Mutating a minibinder against holo-[acyl-carrier-protein] synthase

The binder covers a patch of the bacterial enzyme holo-[acyl-carrier-protein] synthase where hydrophobic side chains from several helices meet. Arginines line one side, acidic residues from a strand and a helix lie along another, and a glycine-rich loop extends the surface. The structures and binding effects described here all come from computation, and none has been measured.

Target sequence: MIIGVGTDLVEIARIAQSIERLGERFIDRILTAAEKERWSEISNLEKANSFVAKRFAAKEAAVKALGTGIGLGVSFQHFNVSNLPSGQPVLTVDESIIARYDFPVSWHLSLTDEKAYAQAFVILESK

The starting binder, a three-helix design of 65 residues: QDLTPEQRKALYDYFKEEAKERIKNPKHVEELADYVILMLYAYPPEEAVRKIKERLEQVVEIENQ

The predicted pose of the binder on its target:
Amino acid sequence: MIIGVGTDLVEIARIAQSIERLGERFIDRILTAAEKERWSEISNLEKANSFVAKRFAAKEAAVKALGTGIGLGVSFQHFNVSNLPSGQPVLTVDESIIARYDFPVSWHLSLTDEKAYAQAFVILESK
Amino acid sequence: QDLTPEQRKALYDYFKEEAKERIKNPKHVEELADYVILMLYAYPPEEAVRKIKERLEQVVEIENQ
Repeated sequence: MIIGVGTDLVEIARIAQSIERLGERFIDRILTAAEKERWSEISNLEKANSFVAKRFAAKEAAVKALGTGIGLGVSFQHFNVSNLPSGQPVLTVDESIIARYDFPVSWHLSLTDEKAYAQAFVILESK
Repeated sequence: QDLTPEQRKALYDYFKEEAKERIKNPKHVEELADYVILMLYAYPPEEAVRKIKERLEQVVEIENQ
């Protein structure tokens, strides 16, 4: 059963400008430690900015999929985006959020970037 | 349509004060304040303000249940 759906679109240039202006403080509000480690290894600036923009969009979309019923005490740090060897993105959610459900849940994430934008689509469903 | 740094600070202060007045739990106030920063920097001003207002109302509504 689908519990919630969320989508988000964010302009990569706005993310890039925010990184320049706020530096690590902006990054630390968005990326987990694991994500920040991966981000720091990206030498191409455009790819590094897109990496952050995709995760920003993914986490905003995930928060929307949770909706008002579970939304208290939720931050971007509760979400982690990793990749399978195939490159497929995987959304992992902090136990404190998942434990609020009396049933197991599944998260589905689709990410893309096109020219100037990063887009995310998230489905939250009961197993 | 970008906000100046001064305009961003003014909006941040405004929404943080609204949060303090309307949200009971100080932890939730700080979480909203972080969300305000993220929205004001990541989206055009009208969209950012809309997202912030919506989130604030959601938090207030949930706390009052």

The binder's second helix lies across the target's F26, I30, F56 and F76. The loop after it approaches the target's D8 and R14, and the third helix runs past E60 and K64 toward the glycine-rich loop, G67 to G73. Mutations are always in the binder. Each mutant is made from, and compared with, the best design so far, called the reference.

In the starting design, Y43 hydrogen-bonds to the target's D8 and rests against V10 and F56. With Y43->K, predicted binding is essentially unchanged, and the tyrosine stays. The lysine forms a salt bridge with D8, hydrogen-bonds to the L9 backbone and still touches F56. These gains may be offset by the loss of the V10 contact and of the hydrogen bond from binder Y35 to target E60.

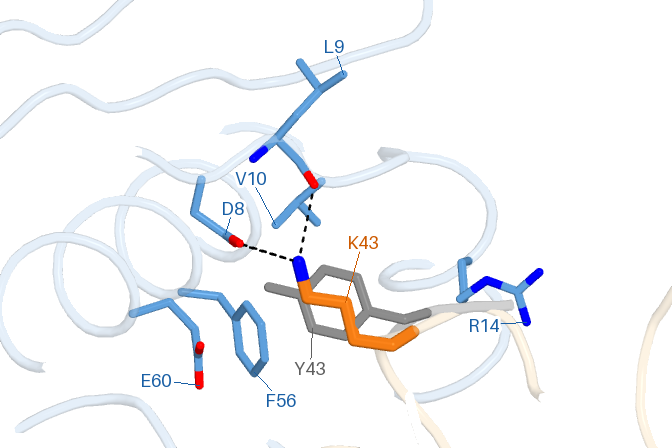
Y43->K near target D8, L9, V10 and F56, with the old side chain in gray, the new one in orange and target residues in blue. Dashes in these pictures mark polar contacts in a single prediction; the description keeps to bonds found in a majority of the models.

Y43->F keeps the ring that meets V10 and F56 but removes the hydroxyl that reaches D8. This mutant ranks lower, and the model cannot place it reliably on the target. There are no new contacts to read, though the result suggests that D8 needs a polar partner here.

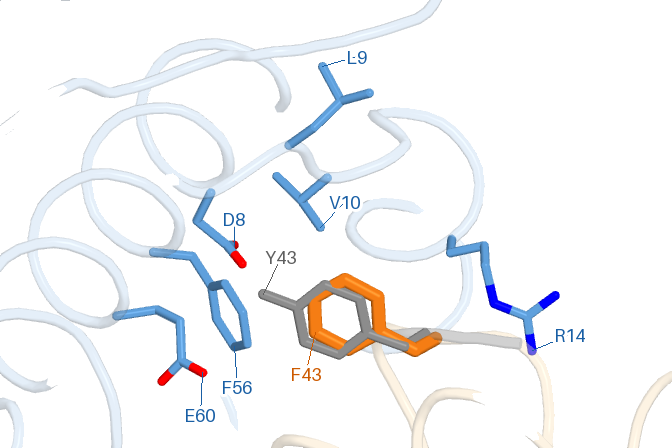
Y43->F beside target D8, V10 and F56.

Y35->F + Y41->Q alters two tyrosines of the second helix. Y35 hydrogen-bonds to the target's E60, while Y41 lies against S18, R21 and L22 and bonds to S18 through its backbone. The pair is expected to hurt. F35 only grazes E60, whereas Q41 adds hydrogen bonds to S18 and R21 and touches L22 and F26. Losing the bond to E60 is a plausible cost, but so is losing the ring at 41, and the two cannot be separated.

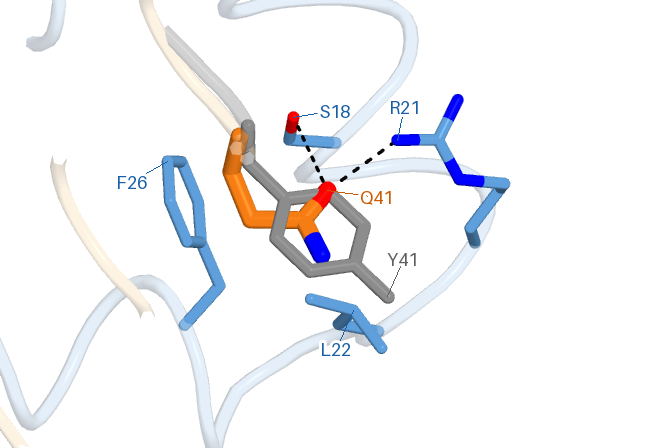
Y41->Q among target S18, R21, L22 and F26.

On the same helix, I37 touches only the target's R29. I37->W gives a better predicted binder, which becomes the reference. The indole spreads over L22, R25, F26 and R29. A broad, flat ring suits such a surface, where it can cover both hydrophobic residues and the aliphatic stems of arginines, and that extra burial probably explains the gain.

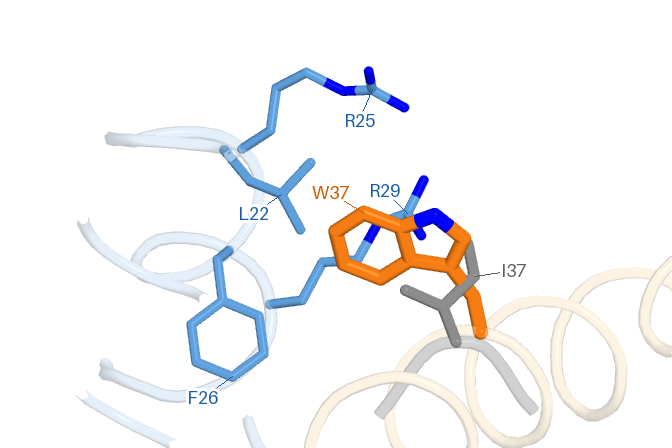
I37->W against target L22, R25, F26 and R29.

A42->Y puts a large ring where a methyl group meets the target's F56. Predicted binding is sharply reduced, and no dependable bound arrangement emerges. The helix presumably sits too close to the target here to accommodate a tyrosine.

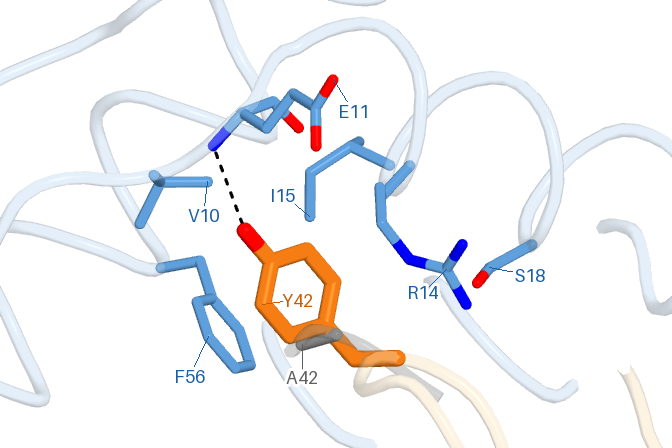
A42->Y with target V10, R14, I15, S18 and F56.

W37->V + K51->D changes both the tryptophan lying over L22, R25, F26 and R29 and a third-helix lysine that forms salt bridges with the target's D8 and E60, close to K64. The mutant ranks far lower, with its position on the target uncertain. Valine would cover much less surface, and aspartate would face two carboxylates, so either mutation could be responsible.

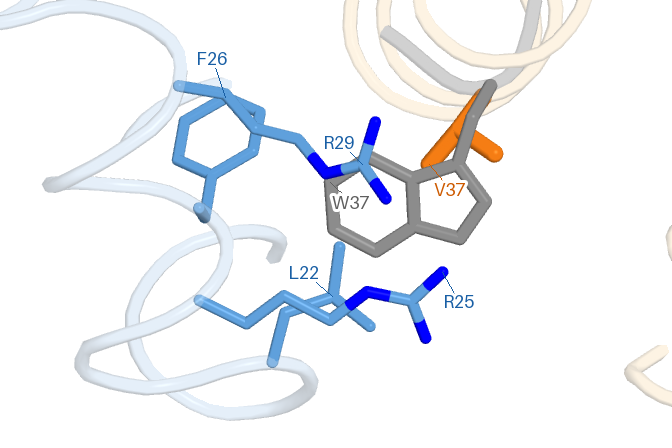
W37->V beside target L22, R25, F26 and R29.

P44, in the loop after the second helix, leans on the target's R14. P44->Y is predicted to be harmful. The tyrosine also touches R14, and the backbones of binder residues 41 and 43 gain hydrogen bonds to that arginine, although Y43 fits less closely against D8. The contacts do not clearly explain the decline; proline may help hold the loop in shape.

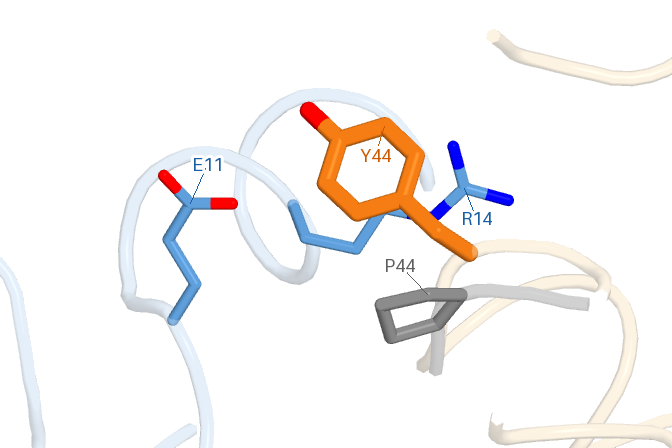
P44->Y near target E11 and R14.

A42->R + I62->H replaces the alanine against the target's F56 and a third-helix isoleucine that touches I70 in this reference. The result is a much poorer predicted binder that the model cannot dock with confidence. Crowding at 42 would fit the tyrosine result, but the histidine may contribute too.

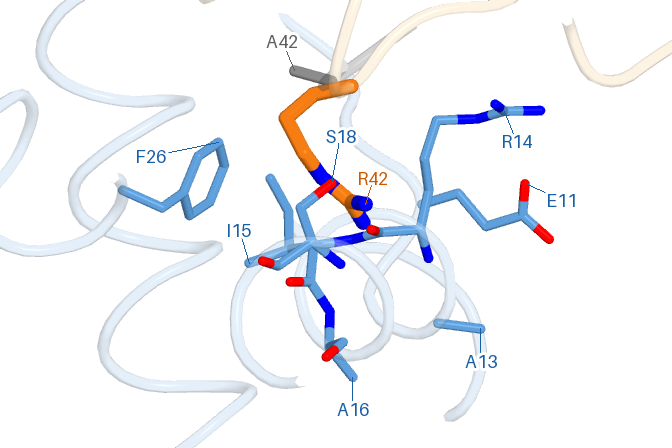
A42->R, with the mutant laid onto the reference pose, near target R14, I15, S18 and F26.

Y43->K comes up again, now with W37 in place and the tyrosine still contacting the target's D8, V10 and F56. This time the mutant ranks higher and takes over as the reference. As before, the lysine pairs with D8, bonds to the L9 backbone and touches F56. Its charged tip and hydrocarbon stem seem well matched to an acid beside an aromatic ring. The contacts do not show why it helps only in this background, but a neutral mutation can evidently be worth revisiting.

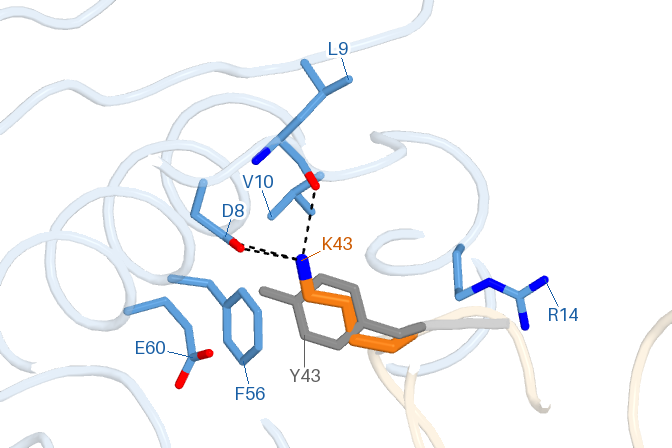
Y43->K in the W37 background, with target D8, L9, V10 and F56.

W37->Q swaps the indole covering the target's L22, R25, F26 and R29 for a flexible amide. It is expected to hurt badly. The glutamine just brushes L22, R25 and R29 and misses F26 altogether. With no other mutation present, this is good evidence that broad coverage of the patch matters.

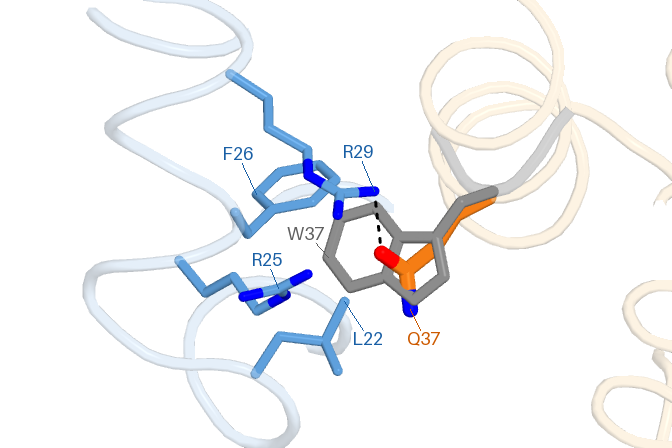
W37->Q facing target L22, R25, F26 and R29.

In E31->Q + K51->R, the original glutamate touches the target's G71 and bonds to the backbone of L72 and G73, while the lysine bridges D8 and E60. Predicted binding is improved, and both mutations are carried forward. Q31 keeps the bond to G73. R51 retains the E60 salt bridge, gives up D8 and lies along K64 despite their like charges. Binder Y35 also regains its hydrogen bond to E60 and reaches F76. A neutral amide may suit the loop backbone, and arginine offers more contact surface, but neither is tested alone.

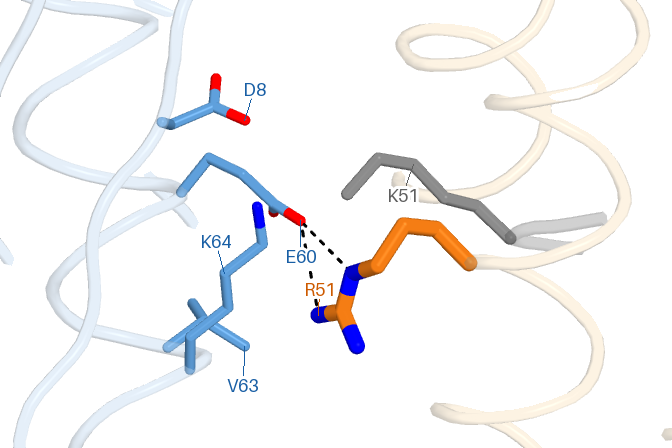
K51->R among target D8, E60, V63 and K64.

K43->F puts an aromatic ring in place of the lysine that engages the target's D8, L9 and F56. This mutant ranks far below the reference. The phenylalanine touches F56 and its backbone bonds to R14, but the links to D8 and L9 are gone. Binder R51 picks up D8, apparently without compensating, which again points to a need for a polar tip at 43.

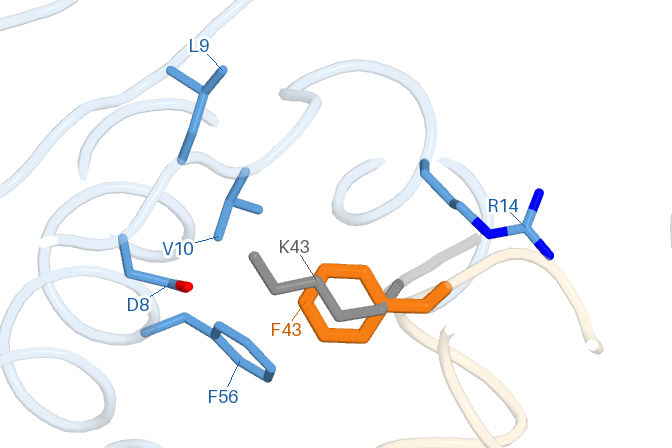
K43->F near target D8, L9, R14 and F56.

L38 sits at the center of the interface, surrounded by the target's F26, R29, I30, F56 and F76. L38->F is predicted to be very harmful, and the complex no longer has a well-defined pose. The pocket is probably too tight for a rigid ring.

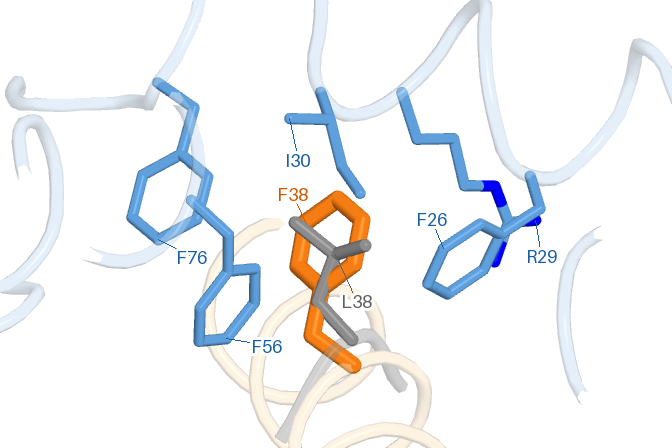
L38->F amid target F26, R29, I30, F56 and F76.

L38->A shortens the same leucine in the same pocket. Predicted binding is reduced, though less severely than with phenylalanine. Of the target residues around it, the alanine reaches only F76, likely leaving a cavity. Underfilling this site seems to cost less than overfilling it.

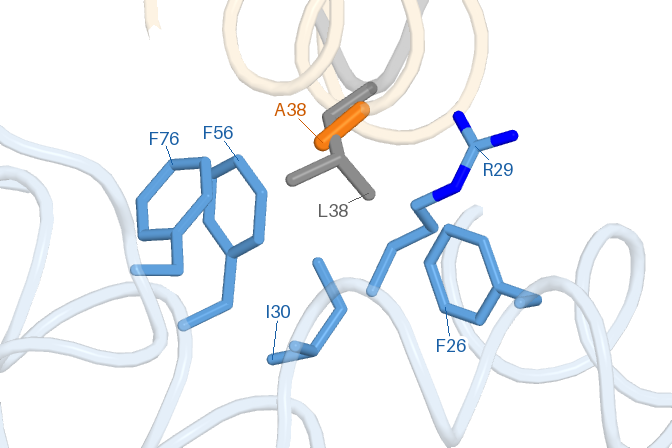
L38->A amid target F26, R29, I30, F56 and F76.

K43->L + Q58->E changes the lysine paired with the target's D8 and a third-helix glutamine resting on G67 and T68. The mutant is a far poorer predicted binder. Like phenylalanine, L43 keeps F56 and bonds to R14 through its backbone while losing D8 and L9. E58 touches only T68. The loss at 43 follows the earlier pattern, although the glutamate's share is unknown.

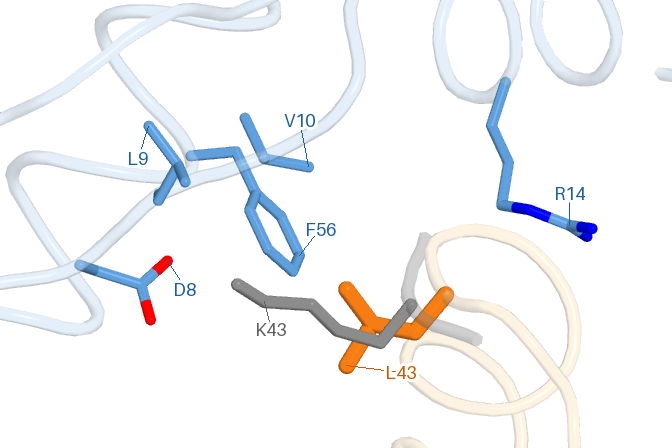
K43->L beside target D8, L9, R14 and F56.

H28->F + L32->I involves a histidine against the target's L72 and a leucine with no persistent target contact. Together they are predicted to be harmless, with no clear gain, so the reference stands. F28 touches L72 and G73, and I32 stays off the target. This edge of the interface appears to accept either ring.

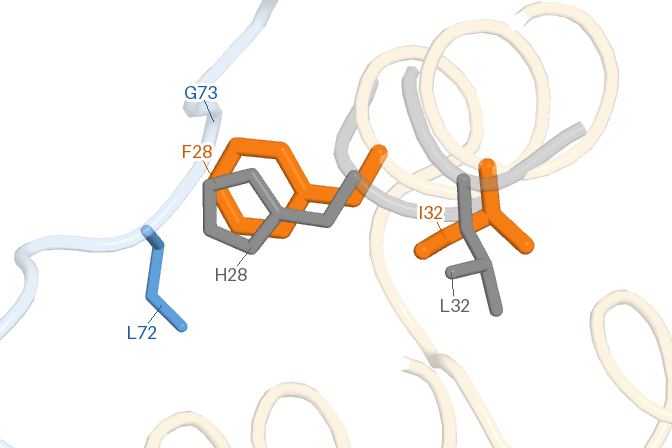
H28->F + L32->I near target L72 and G73.

At the end of the third helix, E61->S + I62->V trims a glutamate that skims the target's T68 and an isoleucine lying on T68, I70 and G71. The mutant ranks about level with the reference and is not kept. S61 makes no lasting contact, and V62 shifts to L72. The exact fit against this part of the loop seems to matter little.

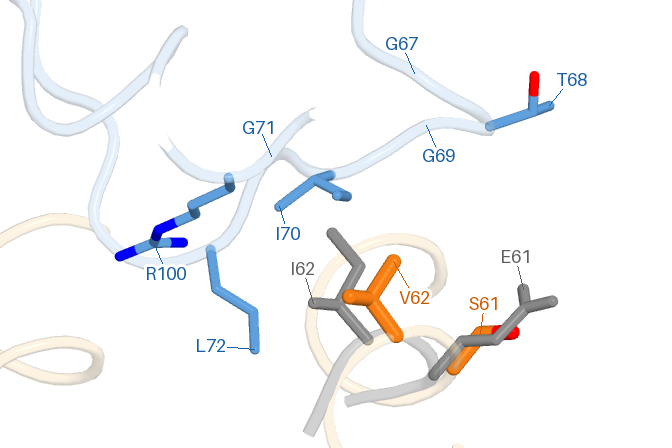
E61->S + I62->V along target T68, I70, G71 and L72.

W37->I + K43->Y restores two starting residues, replacing the tryptophan over the target's L22, R25, F26 and R29 and the lysine at D8, L9 and F56. Predicted binding is greatly reduced. I37 again touches only R29, and Y43 returns to D8, V10 and F56 without the salt bridge or the L9 bond. Q31 and R51 apparently cannot make up for the combined loss.

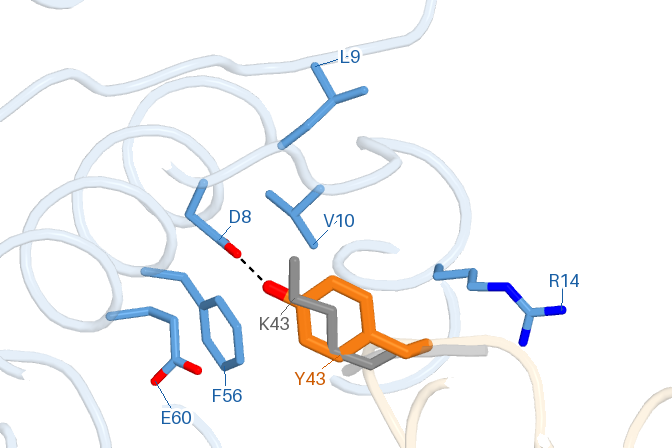
K43->Y with target D8, L9, V10 and F56.

The best design overall carries E31->Q + I37->W + Y43->K + K51->R. It ranks far higher than the start, and its interface is predicted with confidence.

Final sequence: QDLTPEQRKALYDYFKEEAKERIKNPKHVEQLADYVWLMLYAKPPEEAVRRIKERLEQVVEIENQ

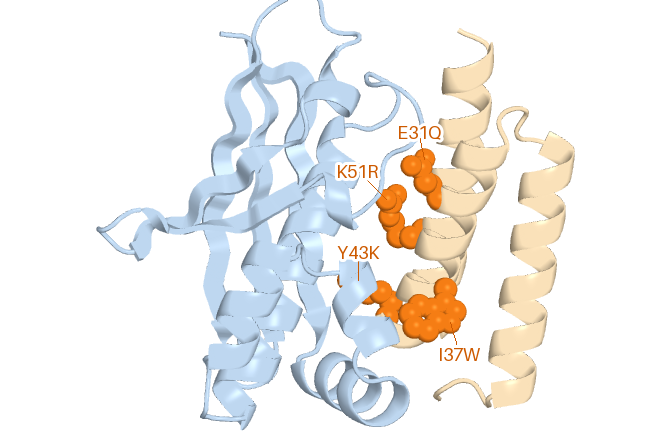
The final complex, with the target in pale blue, the binder in pale orange and side chains that differ from the start as orange spheres.

Against this target, the predictions favor a closely fitted second helix with polar partners around it. Binder position 38 does best with leucine in the pocket formed by F26, I30, F56 and F76, where both a larger and a smaller residue fare worse. Position 37 favors a broad aromatic over L22, R25, F26 and R29. Position 42 is best left small against F56, and proline is preferred to tyrosine at 44.

For the target's acids, the predictions favor lysine at 43, reaching D8 and the L9 backbone, and a positive residue at 51 facing E60. Arginine at 51 and glutamine at 31 are supported only as a pair, as is keeping the tyrosines at 35 and 41. Positions 28, 32, 61 and 62 tolerate the paired changes tried. The things to avoid are bulk at 38 and 42, poor coverage at 37, a purely hydrophobic side chain at 43 and, less certainly, an acid at 51.